# Shaping a minibinder against FlgC

The starting design is a 73-residue minibinder that rests its second and third helices against FlgC, a flagellar basal-body rod protein, here from a PVC group bacterium. All structures and binding changes described here are predictions, not measurements.

Target: MSENGVFPMLGISASALEAQAHKMRVIASNIANANTTKDANGEVFRRREVLFVEQLQRQIGGQRSGQPTVNGVRVDRTIEDESSLQRAYRPGHPEADTEGYVTLPNVNPMEEMVDMMIANRSYEANIAAMKSAKSMIAKALEIGK

Starting design: DMTYSEKLEKQIKKNKKALKKLKEEGDEEKAKAVKRGLNQLKIMKMFADNGYSKELVEKAYEKYKELDPDSPV

Computed backbone of the complex, before any changes:
């Protein structure tokens, strides 16, 4: 067990994994609902996004200056994207208004795909960091594994 | 005659075999690169299975590569 160099790194990697996994689930939901003109509440689906916050270290002895020590990130909450909904002329659509327009979600499938690829890349990088940290811990312990 | 999703699945299977062989050979750096490519192929297949065209999926992938030039895939 390496005392000071491994534990903080492992904590940061674990919280980053949780954050990216949640982000990927939210992105998948946006994609699945890209054409949902009427949800369970009767409203047009709105894109959701994940807010991250820094997870500040709260050590009594370490919090003397006004400068917090970053100890990872976590998901703060999932919020609705307030950008404008789209309108499309589709007069035969069941949800079309009297002028023939349908209000559509503010989901751009290409942007969601890119965000998913980025989130997955970050997820894989953090898995690699966790494996390296585990290997260092195993070597430090030298106990019958 | 093969759909885009089927072509992606075939490539996924090829990359899984390559990854297993590289791990057995101890080539960790190449194994990491193949695993990253494998994971991106799985994401692309998910989009294809949800009805998105090859053109859109590949355009998104090219945009992703522009935003992360250090990506091995």
């Amino acid at each position: 067990m390496s005392e000071n160099g491994v534990f903080p790194m492992l904590g940061i990697s674990a919280s980053a994994l949780e954050a990216q996994a949640h982000k990927m689930r939210v992105i998948a939901s946006n994609i699945a609902n890209a054409n949902t003109t009427k949800d369970a509440n009767g409203e047009v689906f709105r894109r959701r996004e994940v807010l991250f916050v820094e997870q500040l270290q709260r050590q009594i002895g370490g919090q003397r200056s006004g400068q917090p020590t970053v100890n990872g990130v976590r998901v703060d909450r999932t919020i609705e994207d307030e950008s404008s909904l789209q309108r499309a002329y589709r007069p035969g659509h069941p949800e079309a208004d009297t002028e023939g327009y349908v209000t559509l979600p503010n989901v751009n499938p290409m942007e969601e795909m890119v965000d998913m690829m980025i989130a997955n890349r970050s997820y894989e990088a953090n898995i690699a960091a966790m494996k390296s940290a585990k290997s260092m811990i195993a070597k430090a312990l030298e106990i019958g594994k | 005659d093969m759909t885009y999703s089927e072509k992606l699945e075939k490539q996924i299977k090829k990359n899984k075999k390559a990854l297993k062989k590289l791990k057995e050979e101890g080539d960790e750096e190449k194994a990491k690169a193949v695993k990253r490519g494998l994971n991106q192929l799985k994401i692309m297949k998910m989009f294809a299975d949800n009805g998105y065209s090859k053109e859109l999926v590949e355009k998104a992938y090219e945009k992703y590569k522009e935003l992360d030039p250090d990506s091995p895939v």

Much of the contacted surface is nonpolar. The binder's Phe47 and Tyr52 meet the target's Ile31 and Met113, while binder helix 3 lies along the target's Met110, Met113, Val114, Met117 and Ile118. Toward the polar end of the site, the binder's Asn39 hydrogen-bonds to the target's Glu124, and its Asp68 forms a salt bridge with the target's Arg121. All mutations below are in the binder.

## 1. Y52F

Tyr52, in the loop between helices 2 and 3, touches the target's Ile31, Pro109 and Met113. Can it spare its hydroxyl?

Predicted binding is reduced, and the variant has no reliable placement on FlgC. The hydroxyl may help seat the loop in this design, although the contacts do not show how. The starting design stays.

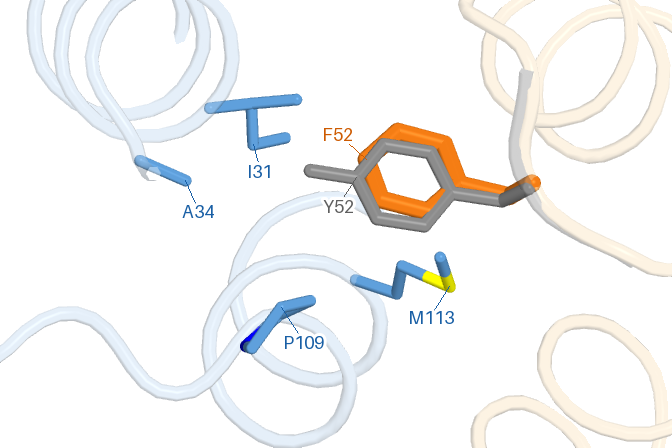
Y52F near the target's Ile31, Pro109 and Met113, with the variant laid onto the earlier pose; old side chains are gray, new ones orange and target residues blue. Throughout, dashed lines are the polar contacts of just the one model drawn; the discussion ignores those that don't recur across predictions.

## 2. S71A

Ser71, in the C-terminal loop, makes no lasting contact with FlgC. What does alanine do there?

The variant is predicted to bind more tightly and becomes the best design so far. Ala71 makes no lasting contact either, so the interface does not explain the gain.

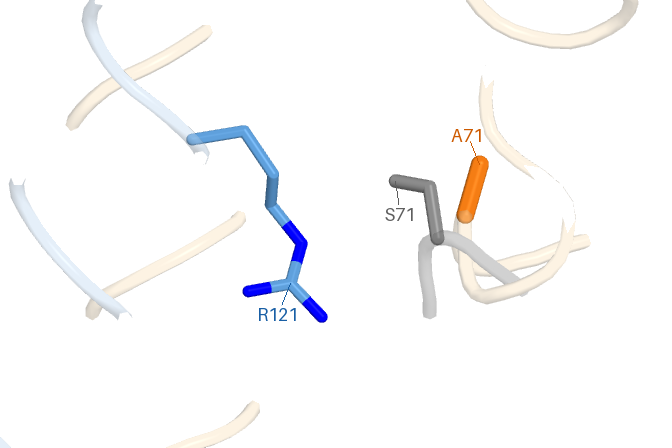
S71A, shown with the target's Arg121.

## 3. R36L/F47W/Y64L

In helix 2, Arg36 lies against the target's like-charged Arg121, and Phe47 touches its Ile31, Met113 and Met116. Tyr64, in helix 3, covers the target's Met117 and Ile118. How does a leucine on each helix combine with a larger ring at 47?

Predicted binding is greatly reduced, and the set is dropped. No dependable pose emerges. Losing the broad ring of Tyr64 could be costly, but the three mutations cannot be separated here.

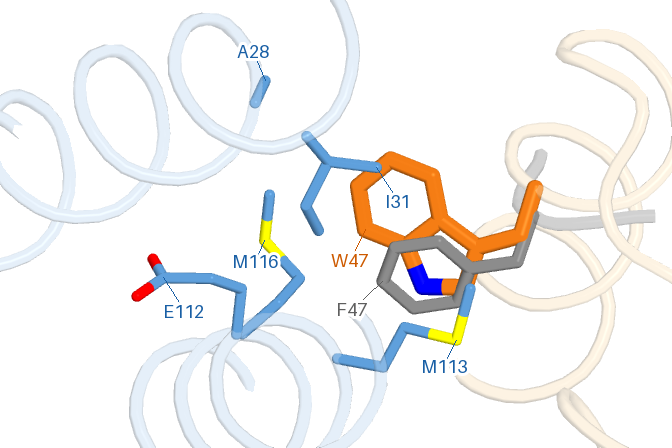
F47W among the target's Ile31, Met113 and Met116.

## 4. Q40I/A60M/K63N

Gln40, in helix 2, touches the target's Met117. In helix 3, Ala60 meets the target's Met113, and Lys63 lies along its Met110 and Val114. Does this surface suit two larger hydrophobic residues and a shorter polar one?

The variant is predicted to bind far more weakly and is discarded, with its position on FlgC uncertain. Methionine may crowd a space that fits alanine, and asparagine lacks the long carbon chain that lysine lays against nonpolar neighbours.

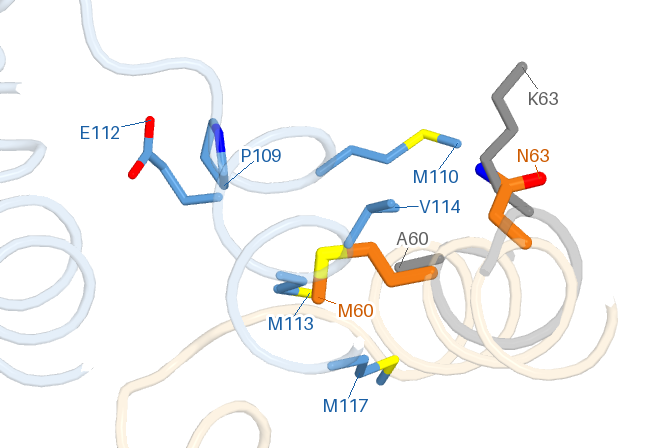
K63N and A60M near the target's Met110, Met113 and Val114, with the variant laid onto the earlier pose.

## 5. K59R/A60R/Y61A/D68Q

Lys59, Ala60 and Tyr61, all in helix 3, touch the target's Met110, Met113 and Met117, respectively. Asp68, in the following loop, pairs with the target's Arg121. What follows from adding two arginines, trimming a ring and neutralizing the acid?

Predicted binding falls steeply, with no trustworthy pose, and none of these is kept. Position 60 has again received a long side chain, which suggests limited room, though the missing ring or salt bridge could matter as much.

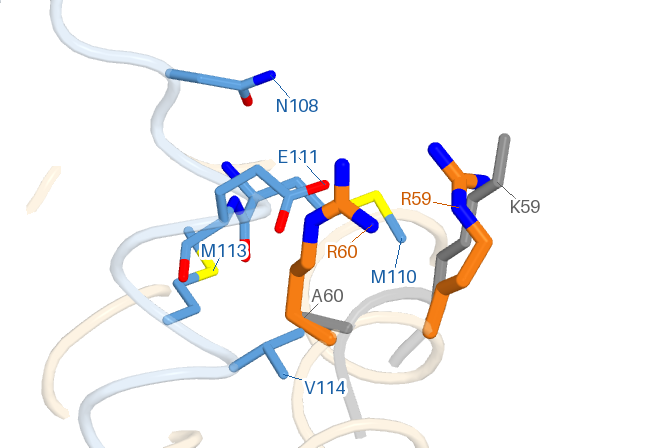
A60R and K59R near the target's Met110, Met113 and Val114, with the variant laid onto the earlier pose.

## 6. K32F

Lys32, in helix 2, has no stable partner on FlgC. Does an aromatic ring make a difference?

Predicted binding is essentially unchanged, so the S71A design remains the best so far. Phe32 only grazes the target's Glu124 and Ala128, probably burying too little surface to matter. The binder's Asp68 also gains contact with the target's Arg121.

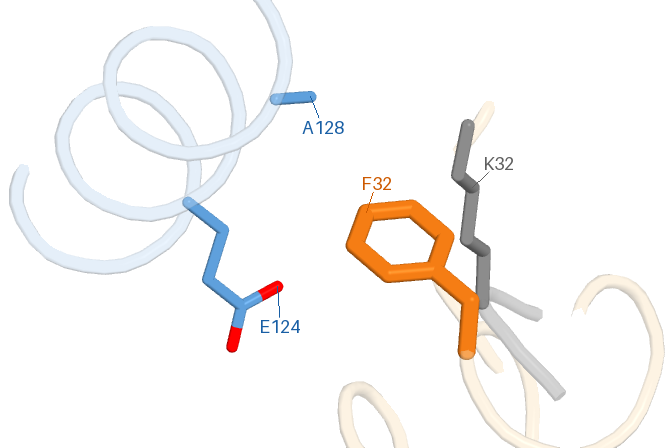
K32F beside the target's Glu124 and Ala128.

## 7. K7R/K32F/Q40D/N50M

Lys7 in helix 1 and Lys32 and Asn50 in helix 2 have no steady hold on FlgC, while Gln40 touches the target's Met117. How do these four replacements fare together?

Predicted binding is improved, and all four carry forward. Asp40 keeps the Met117 contact and forms a salt bridge with the target's Arg121, while Met50 reaches the target's Ile31. Elsewhere, the binder's Ala60 meets the target's Met110, and its Tyr64 hydrogen-bonds to Arg121.

Arg7 and Phe32 make no consistent contact. An acid near an arginine and a methionine near an isoleucine are the likelier contributors, though neither is tested alone.

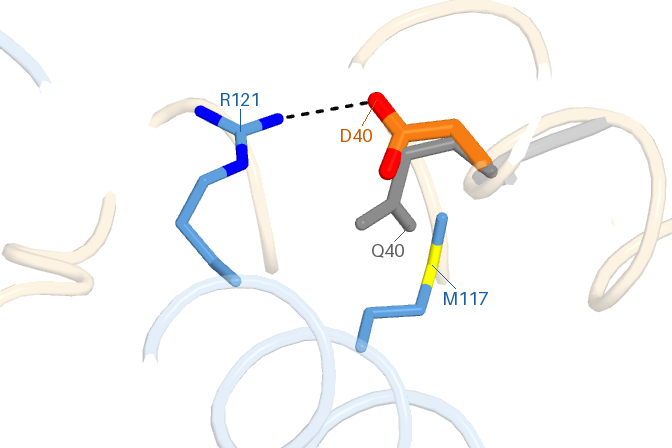
Q40D near the target's Met117 and Arg121, with the old binder laid onto the new pose.

## 8. D40N/M50N/Y61S/Y64F

Asp40 touches the target's Met117 and pairs with its Arg121, while Met50 touches its Ile31. Tyr61 and Tyr64 both lie against Met117, and Tyr64 also contacts the target's Ile118 and hydrogen-bonds to Arg121. How much do these particular side chains matter?

This variant is predicted to bind more weakly and is set aside. Asn40, Asn50 and Phe64 stay in contact, but the salt bridge from 40 and the hydrogen bond from 64 are gone. Ser61 only brushes the target's Met113 and Met117. Fewer polar partners for Arg121 and thinner cover over Met117 may both contribute.

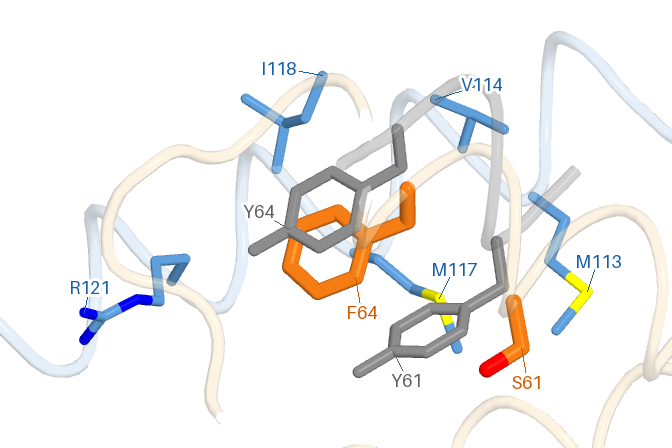
Y64F and Y61S near the target's Met117, Ile118 and Arg121.

## 9. Y52F

In the best design so far, Tyr52 rests against the target's Pro109. What does phenylalanine do in this setting?

Predicted binding is again reduced, so tyrosine stays. Phe52 touches the target's Ile31, Pro109 and Met113, while the binder's Ala60 loses the target's Met110. A ring can evidently reach more neighbours without improving the fit as a whole.

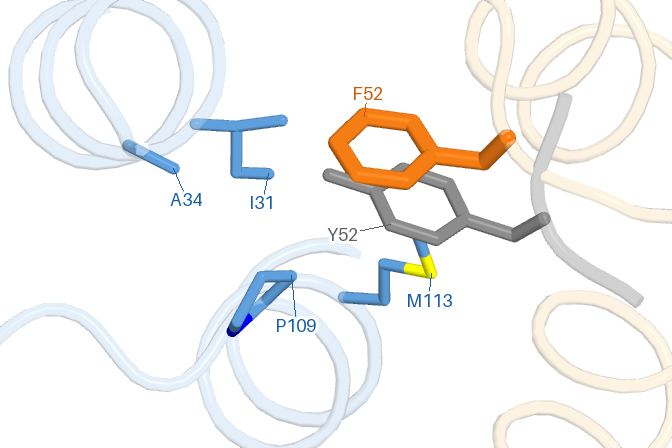
Y52F with the target's Ile31, Ala34, Pro109 and Met113.

## 10. G51K

Gly51, in the loop after helix 2, has no regular contact with FlgC. Does a long, positive side chain change anything?

Predicted binding stays about the same, and glycine is retained. Lys51 finds no steady partner, as expected if it faces solvent.

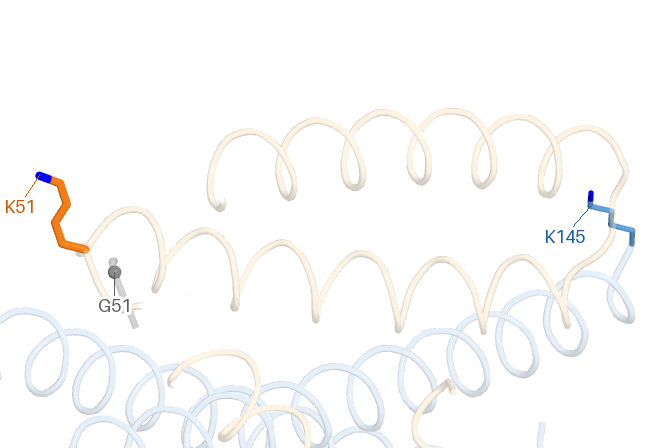
G51K, shown with the target's Lys145.

## 11. L56V

Leu56, early in helix 3, lies against the target's Met110. Is valine an equivalent?

The variant is predicted to bind more weakly, so Leu56 stays. Val56 makes only faint contact with Met110. It is just as nonpolar in character but one carbon shorter, which suggests that reach matters here.

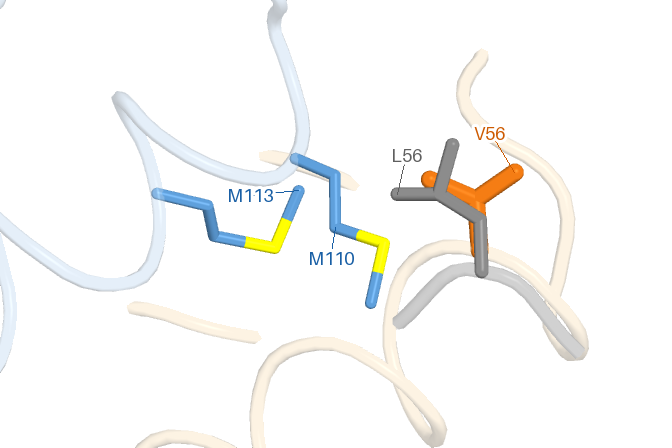
L56V beside the target's Met110 and Met113.

## 12. F32L

Phe32 makes no persistent contact in the best design so far. Does it matter whether this helix 2 residue is aromatic?

Predicted binding shows no real change, and Phe32 is kept. Leu32 has no steady contact either. The binder's Tyr64 gains packing against the target's Arg121, while Asp40 loses its salt bridge to it, hinting that this bridge is not essential.

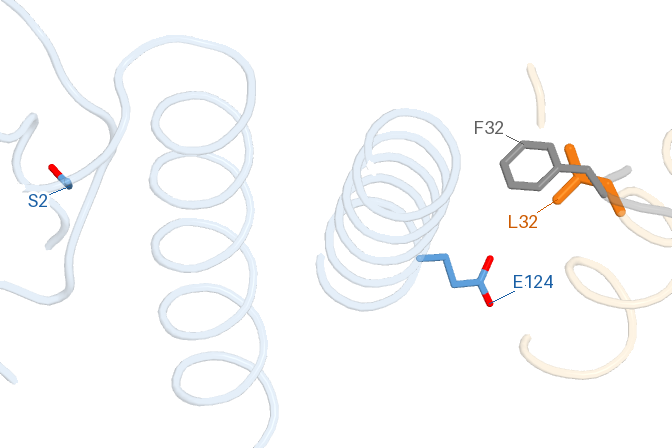
F32L, shown with the target's Ser2 and Glu124.

## 13. I43L/M44Q/L56R

In helix 2, Ile43 touches the target's Met116, Met117 and Asn120, and Met44 touches its Met113. Leu56 meets the target's Met110. What happens with a reshaped residue at 43 and polar ones at 44 and 56?

Predicted binding is reduced, and the variant is not kept. Leu43 loses Met117, Gln44 loses steady contact, and Arg56 only skims the target's Pro109, Met110 and Met113. The binder's Val57 and Ala60 also lose Met113 and Met110, respectively. Polar groups are probably a poor match for this methionine-rich patch.

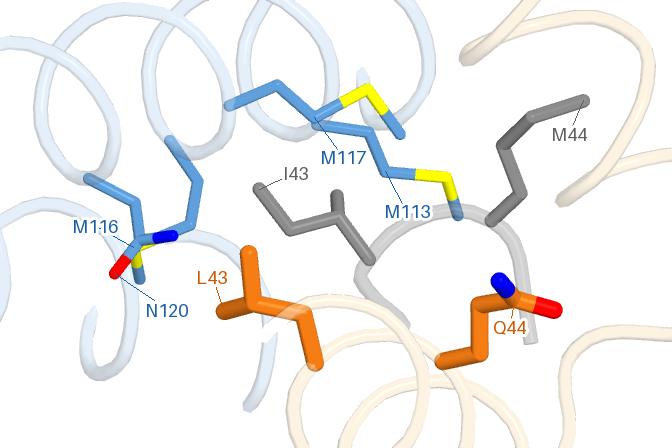
I43L and M44Q near the target's Met113, Met116, Met117 and Asn120.

## 14. F47W

Phe47, in helix 2, now touches the target's Ile31 and Met113. How does tryptophan fare as the only mutation?

Predicted binding is improved, making this the best design so far. Trp47 keeps both contacts and extends to the target's Met116 and Met117. Flexible methionines can mould around a broad ring, which seems to outweigh the loss of the binder's Val57 and Ala60 contacts with Met113 and Met110. The drop in variant 3 therefore probably came from the accompanying mutations or the different background.

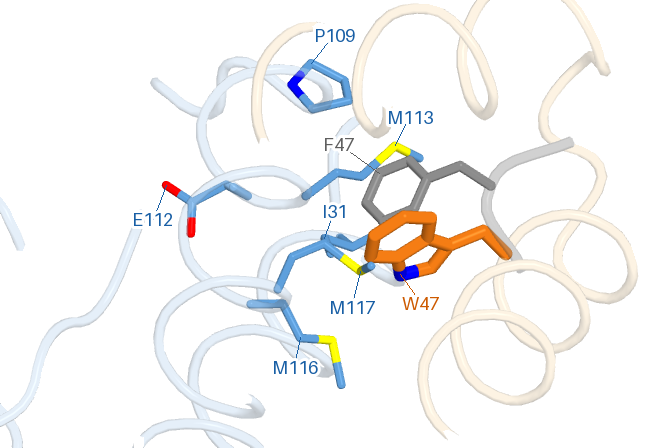
F47W among the target's Ile31, Met113, Met116 and Met117.

## 15. R36L/I43F/Y52F

Arg36 still lies against the target's positive Arg121, and Ile43 touches its Asn120. Tyr52 contacts the target's Ile31, Pro109 and Met113, and now hydrogen-bonds to the Ile31 backbone. What is the effect of making all three more hydrophobic or bulkier?

The variant is predicted to bind more tightly, and all three mutations are kept. Leu36 lies against the target's Arg121 and Glu124, Phe43 reaches its Met116 as well as Asn120, and Phe52 keeps the packing without the hydrogen bond. The binder's Phe32 settles against the target's Glu124 and Ala128, and Lys35 forms a salt bridge with Glu124. Meanwhile, the binder's Asp40 loses Met117 and Arg121, and its Met46 loses Met116.

Relief of charge repulsion at 36 and a larger ring at 43 are plausible causes. Y52F twice reduced predicted binding on its own, so it may merely be tolerated here.

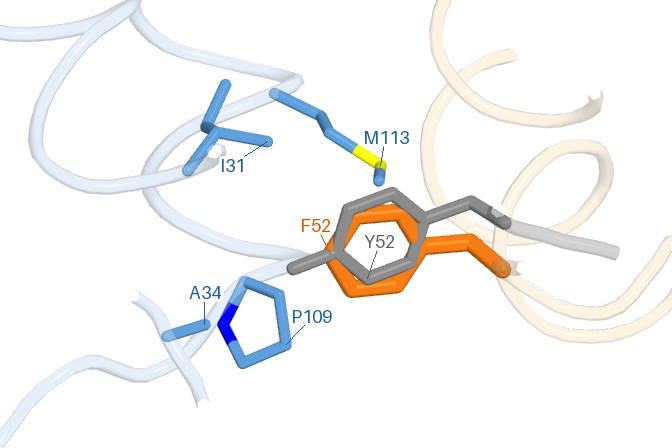
Y52F near the target's Ile31, Ala34, Pro109 and Met113.

## 16. W47I

Trp47 spans the target's Ile31, Met113, Met116 and Met117. Can a smaller, branched hydrophobic residue take its place?

Predicted binding is greatly reduced, so Trp47 stays. The variant has no convincing pose on FlgC. Isoleucine probably cannot fill the space that phenylalanine occupies adequately and tryptophan more fully.

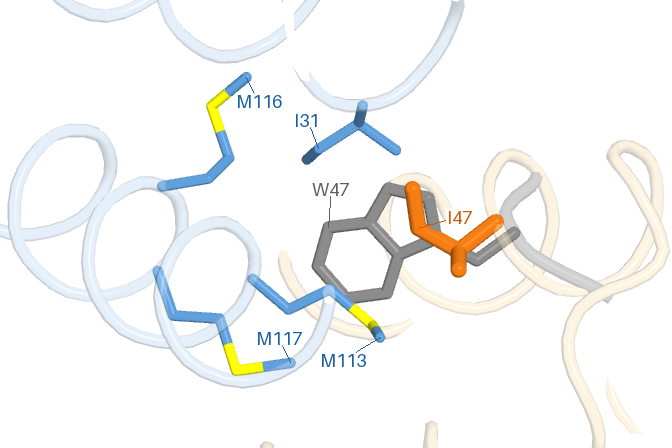
W47I with the target's Ile31, Met113, Met116 and Met117.

## What FlgC wants from a binder

Variant 15 is the best overall, carrying K7R/K32F/R36L/Q40D/I43F/F47W/N50M/Y52F/S71A. It is predicted to bind far more tightly than the starting design, with a confidently modelled interface.

Final design: DMTYSERLEKQIKKNKKALKKLKEEGDEEKAFAVKLGLNDLKFMKMWADMGFSKELVEKAYEKYKELDPDAPV

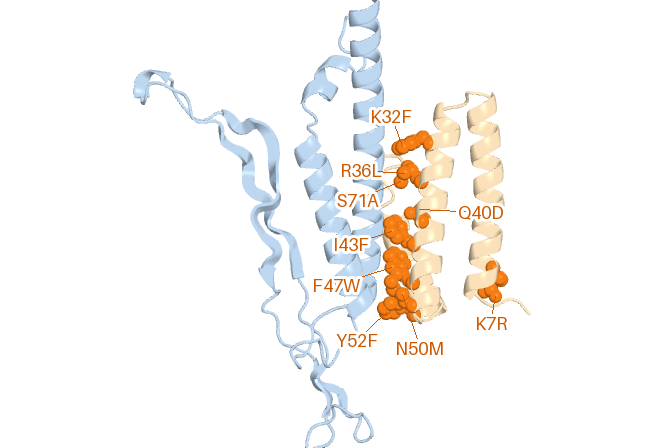
The final complex, with the target pale blue, the binder pale orange and the side chains that differ from the start as orange spheres.

The predictions favor a large aromatic residue at binder position 47, with tryptophan the best of those tried, spanning the target's Ile31, Met113, Met116 and Met117. Around it, the binder's Phe43 covers the target's Met116 and Asn120, Met50 meets its Ile31 and Ala32, and a ring at 52 lies against Ile31 and Pro109. Tyrosine is preferred at 52 when that position changes alone.

Along helix 3, the predictions favor leucine's reach at 56, against the target's Pro109 and Met110. Combined mutations suggest, less firmly, a small residue at 60 and tyrosine at 64, over the target's Met117 and Ile118.

At the polar end, the favored design offers complementary charges: Asp68 and Asp70 for the target's Arg121, and Lys35 for its Glu124. It has leucine in place of arginine at 36, although the binder's Lys65 remains close to Arg121.

The predictions argue against shortening 47 or 56. On the evidence of combined mutations, they also discourage long side chains at 60, polar replacements facing the methionine patch, and removing several partners of Arg121 at once.